Researcher: The target is a bacterial FAS1 domain-containing protein: MTAADLVDTLKGEGPFTVFAPSDDAFAALPEGTVETLVKPENKDRLTAILLLHVLPGKVMAADVAGQVLDPGTAGGATVHIDGSNGVTVNAANVVTADIECTNGVIHVIDAVLLPSG

The starting binder is an antibody Fv: VH: DVQLQESGPSLVKPSQTLSLTCSVTGDSITRHGWSWIRKFPGNRLEYMGYVFSRRFAIYNPSLKSRISITRDTSKNQYYLDLNSVTTEDTATYYCANNTLEYWGQGTLVTVSA VL: DIVLTQSPATLSVTPGNSVSLSCRASQSVGDYLHWYQQKSHESPRLLIKYASRRASGIPSRFRGRGRGTRFRLSINSVETEDFGMYFCQQSLETNPTFGGGTKLEIK

Folding the sequences together gives this model.
């Protein structure tokens, strides 16, 4: 499943919360990481990474302010959200919160969410 | 506080469709993804797939042509349909959330002529 | 598919003694490895999540360790309620897989 496939599948459904890495977040990945993950043999790994960025329901920054949560993602793994001082998702900071769209909300994060951190 | 309970037939004939219901209490079905898992005689566990939303489900490739997992948010229930069963589908079937933290009690389904 | 191989298949122990169960993955799963207990006529019970984190309500005598391809579940001072099946499960991919299980039985 590619990112475009995920968008099409979720279109018209919702609400969802999406953590969208910035261009700088992608640039911070080790060299060759994207090229490796897009290989056909890594399709299931790439899908799991993409699904780590999607939560069920609409989770606004105000909903997590002062909270520490471990919600389940679309892929079944959990992420660690800490709203104590700004908002973090695992090791990533939310740099632009609460971008509303018709079927949910997008939060821009400064690192790509990966399994094993 | 989330509780799951499987219901459905205990006996299904070969070539028929096995249909099971999971009733969820203690939380809204929209707050999680929902899975089906089965345990064969001999204690082998197999993940069957999950549903995340009305149009988003992911299935075990070995079952992909025969399986459907759907949900009904108004009833707080989700369902398993497994087509064209054989005696090899005899197993205890469990519902669970997609992080596999909350499990139902399991229901034994026997496929026999 | 990621194959999880558990050993030993059966482990006999006298209550009060300690045991260690192994799970090996055919490729690295990072720390996306979980442990379940299943007693006779019960559903699986999550014991350890993400290799080493005890689930809520799990006694401290259960400890998980490992990363990558090699994982262990330790049970210190086994109690009579601990007998049953133990399964490891990986969640790195969207199609999780389980190990074949270790049966813990009274010696």
């Amino acid at each position: 499943m590619t990112a475009a496939d995920l968008v099409d599948t979720l279109k018209g459904e919702g609400p969802f919360t999406v953590f969208a890495p910035s261009d700088d977040a992608f640039a911070a990945l080790p060299e060759g990481t994207v090229e490796t993950l897009v290989k056909p043999e890594n399709k299931d790994r790439l899908t799991a990474i993409l699904l780590l960025h999607v939560l069920p329901g609409k989770v606004m920054a105000a909903d997590v302010a002062g909270q520490v949560l471990d919600p389940g993602t679309a892929g079944g793994a959990t992420v660690h959200i800490d709203g104590s001082n700004g908002v973090t998702v695992n090791a990533a900071n939310v740099v632009t919160a609460d971008i509303e769209c018709t079927n949910g909300v997008i939060h821009v994060i400064d690192a790509v969410l990966l399994p094993s951190g | 506080d989330v509780q799951l309970q499987e219901s459905g037939p205990s006996l299904v004939k070969p070539s028929q469709t096995l249909s099971l219901t999971c009733s969820v209490t203690g939380d809204s079905i929209t707050r999680h993804g929902w899975s089906w898992i089965r345990k064969f005689p001999g204690n082998r566990l197999e993940y069957m797939g999950y549903v995340f939303s009305r149009r988003f489900a992911i299935y075990n490739p070995s079952l992909k042509s025969r399986i459907s997992i759907t949900r009904d948010t108004s009833k707080n229930q989700y369902y398993l349909d497994l087509n064209s069963v054989t005696t090899e589908d005899t197993a205890t079937y469990y519902c669970a959330n997609n992080t596999l933290e909350y499990w139902g009690q399991g229901t034994l389904v026997t496929v026999s002529a | 598919d990621i194959v999880l191989t558990q050993s030993p298949a059966t482990l006999s122990v006298t209550p009060g003694n300690s045991v260690s169960l192994s799970c090996r993955a055919s490729q690295s799963v990072g720390d996306y490895l979980h442990w379940y207990q299943q007693k006779s006529h019960e559903s699986p019970r999550l014991l350890i999540k993400y290799a080493s984190r005890r689930a809520s309500g799990i006694p401290s005598r259960f400890r998980g360790r490992g990363r990558g391809t090699r994982f262990r579940l330790s049970i210190n001072s086994v109690e009579t309620e601990d007998f049953g099946m133990y399964f490891c499960q990986q969640s790195l991919e969207t199609n999780p897989t389980f190990g074949g299980g270790t049966k813990l039985e009274i010696k």

Where do they meet?

Modeller: All structures here are computed, and every binding outcome is predicted from a modelled interface, not measured. H: and L: mark the binder's heavy and light chains, each numbered sequentially; target residues have no prefix.

CDR-H2 covers a hydrophobic patch including Leu10, Phe16, Leu51 and Val54, with Glu13 at its edge. CDR-H3 meets the loop from Thr73 to Gly76. The light chain reaches Ala77, Thr78, Pro115 and the helix carrying Asp44 and Arg45.

Researcher: What does H:Asn98Gln do?

Modeller: H:Asn98, in CDR-H3, hydrogen-bonds to the backbone of Thr73 and Ala74 and rests against Gly76. With glutamine, the design is predicted to bind much more weakly and is dropped. Its bound arrangement is uncertain, but the extra methylene may push the amide past its backbone partners.

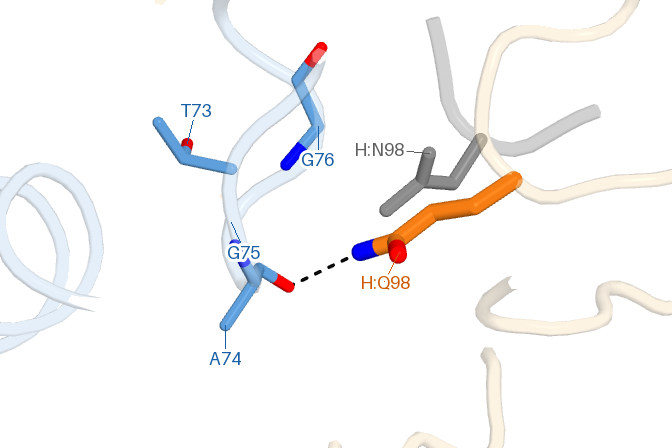
H:Asn98Gln beside Thr73 to Gly76, with the old side chain gray, the new one orange and target residues blue. These views use one predicted model apiece and draw its polar contacts as dashes; the text counts only contacts that most of the models share.

Researcher: And H:Phe56Ala + L:Asp31Asn?

Modeller: H:Phe56, in CDR-H2, lies against Met1, Leu6, Thr9, Leu10 and Leu51, while L:Asp31 in CDR-L1 has no steady contact. The pair is predicted to be very harmful, leaving no reliable picture of the complex. Removing the ring probably uncovers hydrophobic surface, though the two mutations cannot be separated.

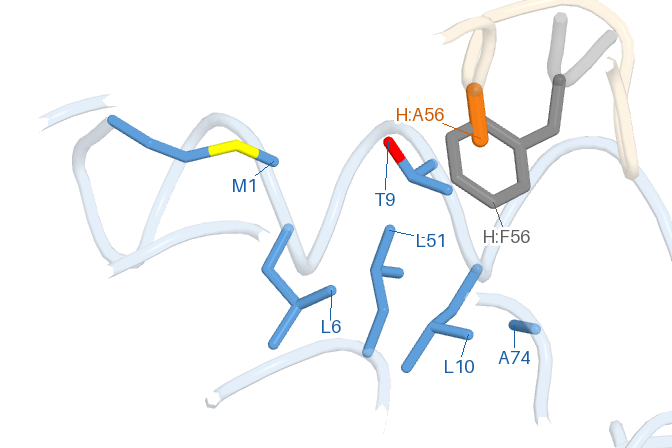
H:Phe56Ala with Met1, Leu6, Thr9, Leu10 and Leu51.

Researcher: What about L:Tyr32Met + L:Tyr50Gln?

Modeller: L:Tyr32 in CDR-L1 touches Ala77 and Pro115, and L:Tyr50 in CDR-L2 hydrogen-bonds to the backbone and side chain of Thr78. This design is predicted to bind far more weakly. Its contacts are unclear; flexible side chains may be poor substitutes for flat, rigid rings.

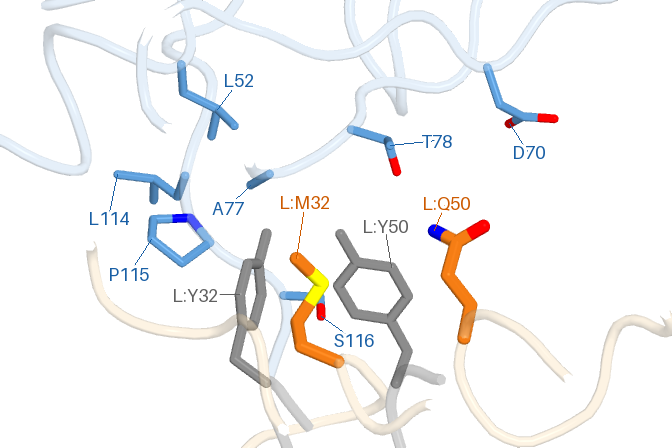
L:Tyr32Met + L:Tyr50Gln near Ala77, Thr78 and Pro115.

Researcher: How does H:Tyr50Phe fare?

Modeller: This CDR-H2 tyrosine sits against Ala74 and hydrogen-bonds to its backbone. The mutant is predicted to bind more tightly and becomes the parent sequence. Phenylalanine keeps the Ala74 contact without the bond. Perhaps that bond does not repay the cost of stripping water from the hydroxyl.

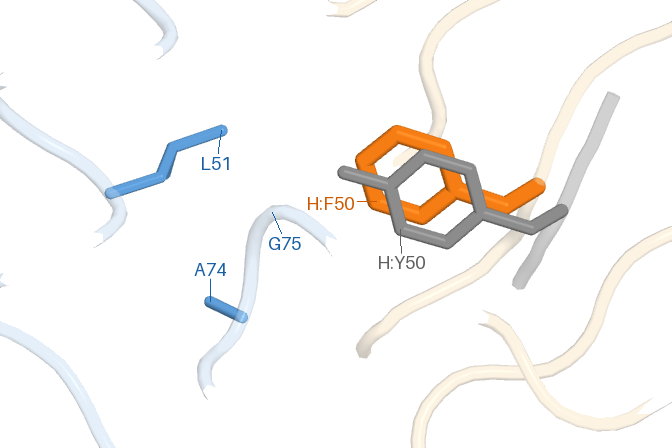
H:Tyr50Phe beside Leu51, Ala74 and Gly75.

Researcher: And H:Ser53Tyr on that parent?

Modeller: H:Ser53, also in CDR-H2, hydrogen-bonds to Glu13 and nestles against it and Phe16. Tyrosine is predicted to be very harmful. The binder cannot be placed with confidence, and the ring may simply be too large for the space.

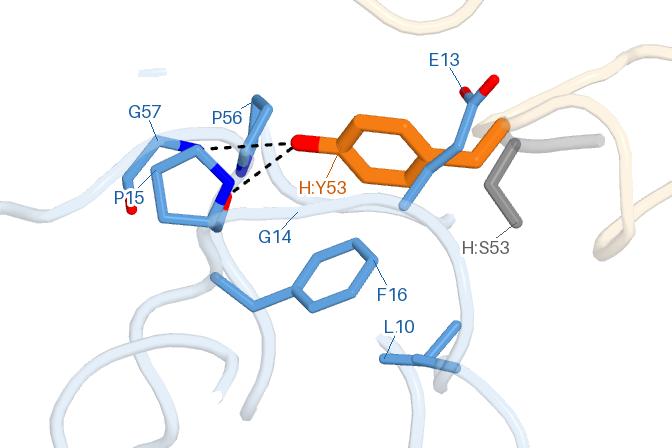
H:Ser53Tyr with Glu13, Phe16 and Pro56.

Researcher: What happens with H:Asn98Ile?

Modeller: In the parent sequence, the asparagine bonds to the Ala74 backbone and touches Gly76. The isoleucine design is predicted to bind much more weakly. No dependable contacts emerge, but a branched hydrocarbon cannot supply that hydrogen bond. Together with glutamine, this suggests that both length and polarity matter.

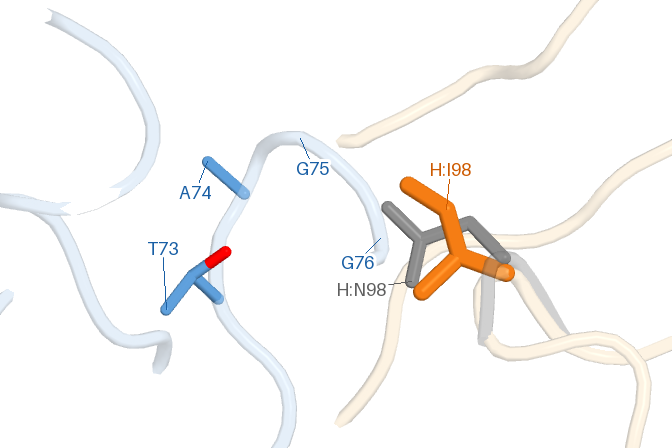
H:Asn98Ile against the loop from Thr73 to Gly76.

Researcher: And H:Arg54Lys?

Modeller: This CDR-H2 arginine bonds to Glu13 through its own backbone. The swap is predicted to be harmless, with binding about unchanged, and the parent sequence keeps arginine. Lysine retains the bond and also leans on Glu13. The tolerance probably reflects a preserved charge and a bond that needs no particular side chain.

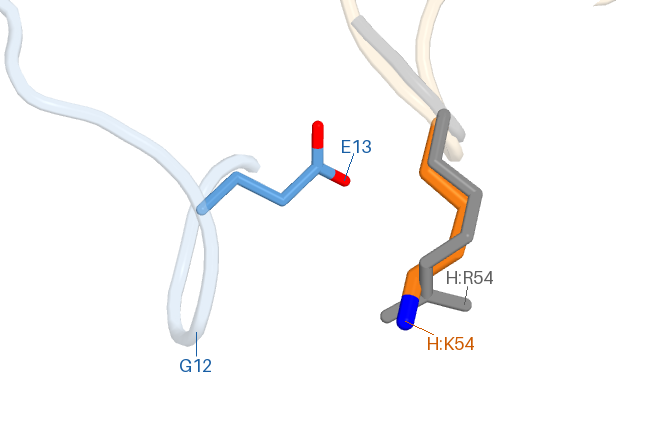
H:Arg54Lys beside Gly12 and Glu13.

Researcher: What of H:Phe56Tyr + L:Leu92Met?

Modeller: H:Phe56 now contacts Leu10 and Leu51, and L:Leu92 in CDR-L3 lies against Arg45 and Pro115. Together the mutations are predicted to be very harmful, with no trustworthy bound structure. A hydroxyl among leucines could be costly, as could losing the branched shape of L:Leu92.

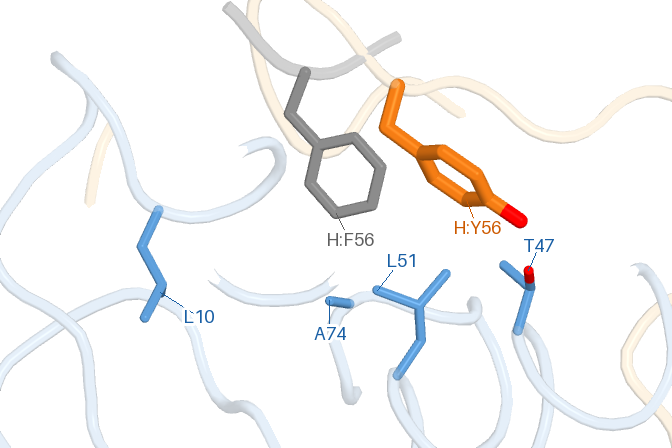
H:Phe56Tyr with Leu10, Thr47, Leu51 and Ala74.

Researcher: How about H:Arg31Asn + H:Asn98Leu?

Modeller: H:Arg31 in CDR-H1 only grazes Pro56, while H:Asn98 holds the Ala74 backbone and touches Gly76. The design is predicted to bind far more weakly. Its geometry is unresolved. Loss of the H:Asn98 amide would fit the earlier results, although H:Arg31Asn may contribute.

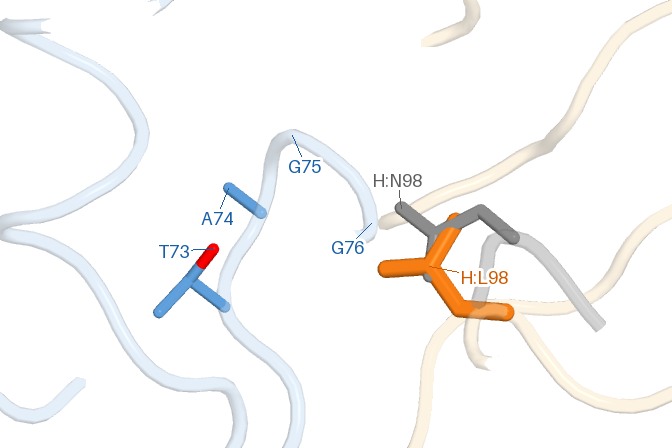
H:Asn98Leu beside Thr73, Ala74, Gly75 and Gly76.

Researcher: And H:Phe56Met + L:Tyr50Phe?

Modeller: These replace the ring against Leu10 and Leu51 and the tyrosine bonded to Thr78. The combination is predicted to be harmful, so the parent sequence stands. H:Met56 reaches Met1, Thr9 and Leu51, while L:Phe50 touches Thr78 without hydrogen bonds. Either the lost bonds or the altered hydrophobic fit could be responsible.

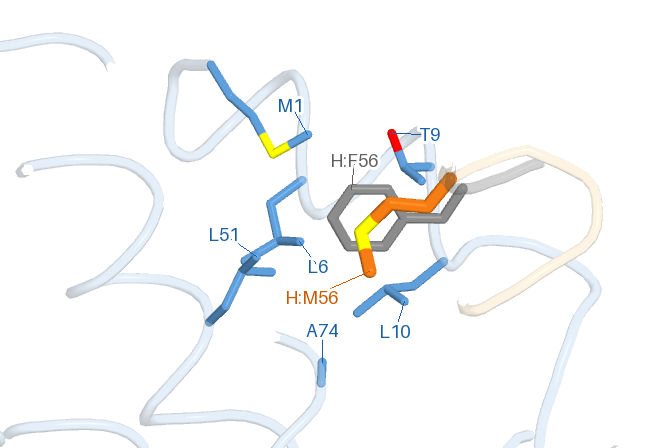
H:Phe56Met with Met1, Thr9, Leu10 and Leu51.

Researcher: What does L:Ser28Asp + L:Gly30His do?

Modeller: Both sit in CDR-L1, where the serine brushes Arg45 and the glycine makes no lasting contact. The pair is predicted to be helpful, and both enter the parent sequence. L:His30 settles against Pro115 and Ser116, while L:Asp28 has no steady target partner. The added packing is a plausible cause, but neither mutation is tested alone.

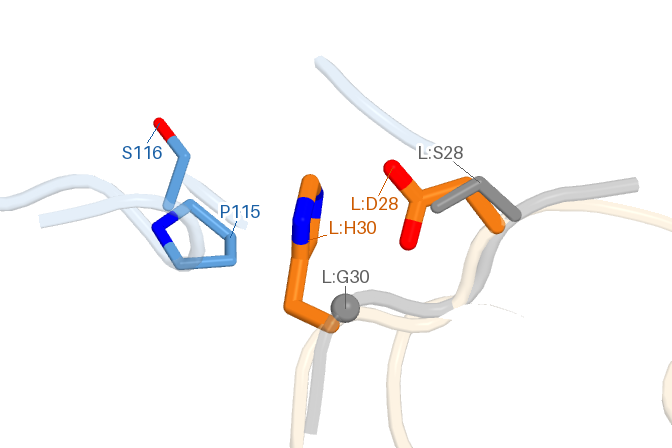
L:Ser28Asp + L:Gly30His with Pro115 and Ser116.

Researcher: And L:Pro96Lys?

Modeller: This CDR-L3 proline has no consistent target contact. With lysine, the design is predicted to bind more weakly, so proline stays. Lysine gains a hydrogen bond to the Gly75 backbone, but two of this parent's contacts disappear: the H:Asn98 bond to the Thr73 backbone and L:Thr94 against Thr47. Proline may hold the loop in a shape that suits its neighbours.

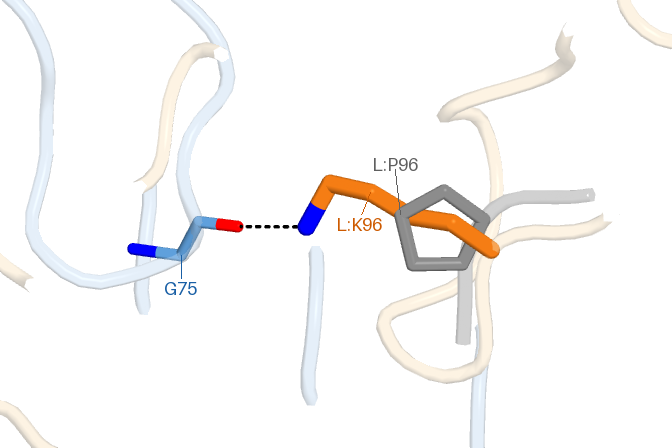
L:Pro96Lys beside Gly75.

Researcher: What about L:Leu92Arg?

Modeller: The leucine rests on Arg45 and Pro115. Arginine is predicted to be very harmful. Its contacts cannot be assigned reliably, but a positive charge beside Arg45 would probably be repelled.

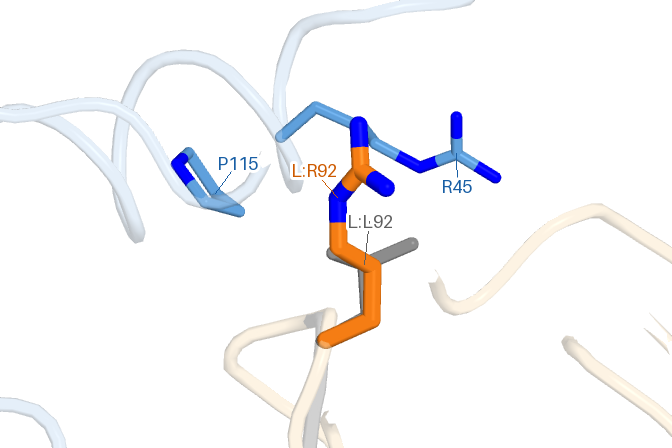
L:Leu92Arg laid onto the earlier design's pose, with Arg45 and Pro115.

Researcher: How does L:Ser91Asn fare?

Modeller: L:Ser91, in CDR-L3, makes no stable contact with the target. The mutant is predicted to bind more tightly and becomes the parent sequence. Asparagine only skims Gly76 and Ala77, and H:Asn98 loses its bond to the Thr73 backbone, so the contacts do not explain the gain.

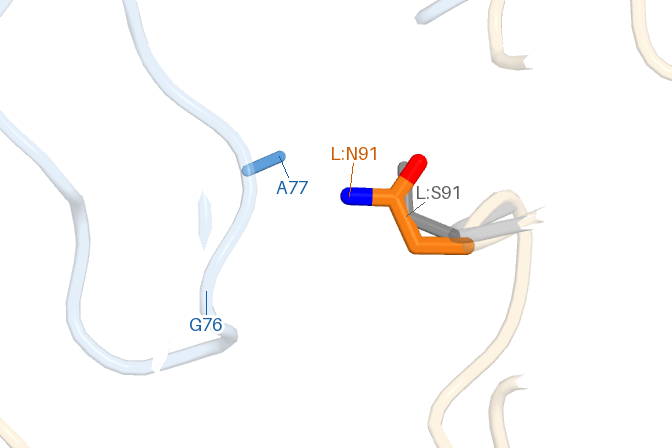
L:Ser91Asn near Gly76 and Ala77.

Researcher: And H:Phe52Glu + L:Tyr32Trp?

Modeller: H:Phe52 in CDR-H2 sits among Leu10, Phe16, Val54, Pro56 and Ala74, and L:Tyr32 meets Ala77 and Pro115. This design is predicted to bind much more weakly and is not kept. No convincing complex emerges. Burying a carboxylate in the hydrophobic patch is probably costly, and tryptophan may also crowd its own site.

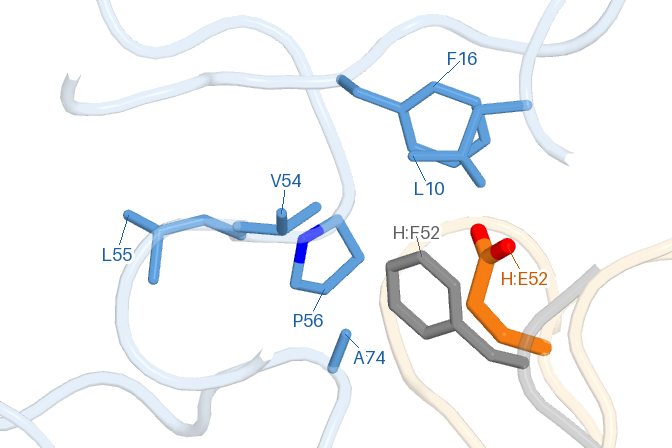
H:Phe52Glu laid onto the earlier design's pose, with Leu10, Phe16, Val54, Pro56 and Ala74.

Researcher: Which design comes out best overall?

Modeller: The one carrying H:Tyr50Phe + L:Ser28Asp + L:Gly30His + L:Ser91Asn: VH: DVQLQESGPSLVKPSQTLSLTCSVTGDSITRHGWSWIRKFPGNRLEYMGFVFSRRFAIYNPSLKSRISITRDTSKNQYYLDLNSVTTEDTATYYCANNTLEYWGQGTLVTVSA VL: DIVLTQSPATLSVTPGNSVSLSCRASQDVHDYLHWYQQKSHESPRLLIKYASRRASGIPSRFRGRGRGTRFRLSINSVETEDFGMYFCQQNLETNPTFGGGTKLEIK

It is predicted to bind far more tightly than the start. Its confidently modelled interface also shows a hydrogen bond from L:Gln27 to Arg45, and salt bridges from L:Arg53 to Asp70 and from L:Glu93 to Arg45, although L:Glu93 remains near the like-charged Asp44.

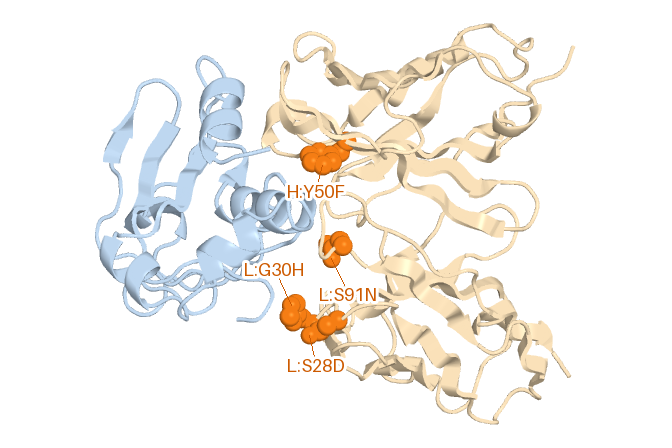
The whole final complex, with the target pale blue, the binder pale orange and side chains that differ from the start as orange spheres.

Researcher: So what does this target want from a binder?

Modeller: The predictions favor phenylalanines at H:52 and H:56 on the hydrophobic patch, and tyrosines at L:32 against Ala77 and Pro115 and at L:50 bonding to Thr78, though the evidence for these comes from paired mutations. Single mutations support a ring without a hydroxyl at H:50, a small polar residue at H:53, and asparagine's short amide at H:98 and L:91. H:Arg55 pairs with Glu13, while H:54 accepts arginine or lysine. At the rim, they favor L:His30 together with L:Asp28, keeping L:Leu92 and L:Pro96.

They disfavor bulk at H:53, a longer or nonpolar side chain at H:98, positive charge at L:92 or L:96, and probably any charge in the hydrophobic patch. The predicted gains come from removing one hydroxyl and changing positions that have little contact to begin with, while the main contacts stay in place.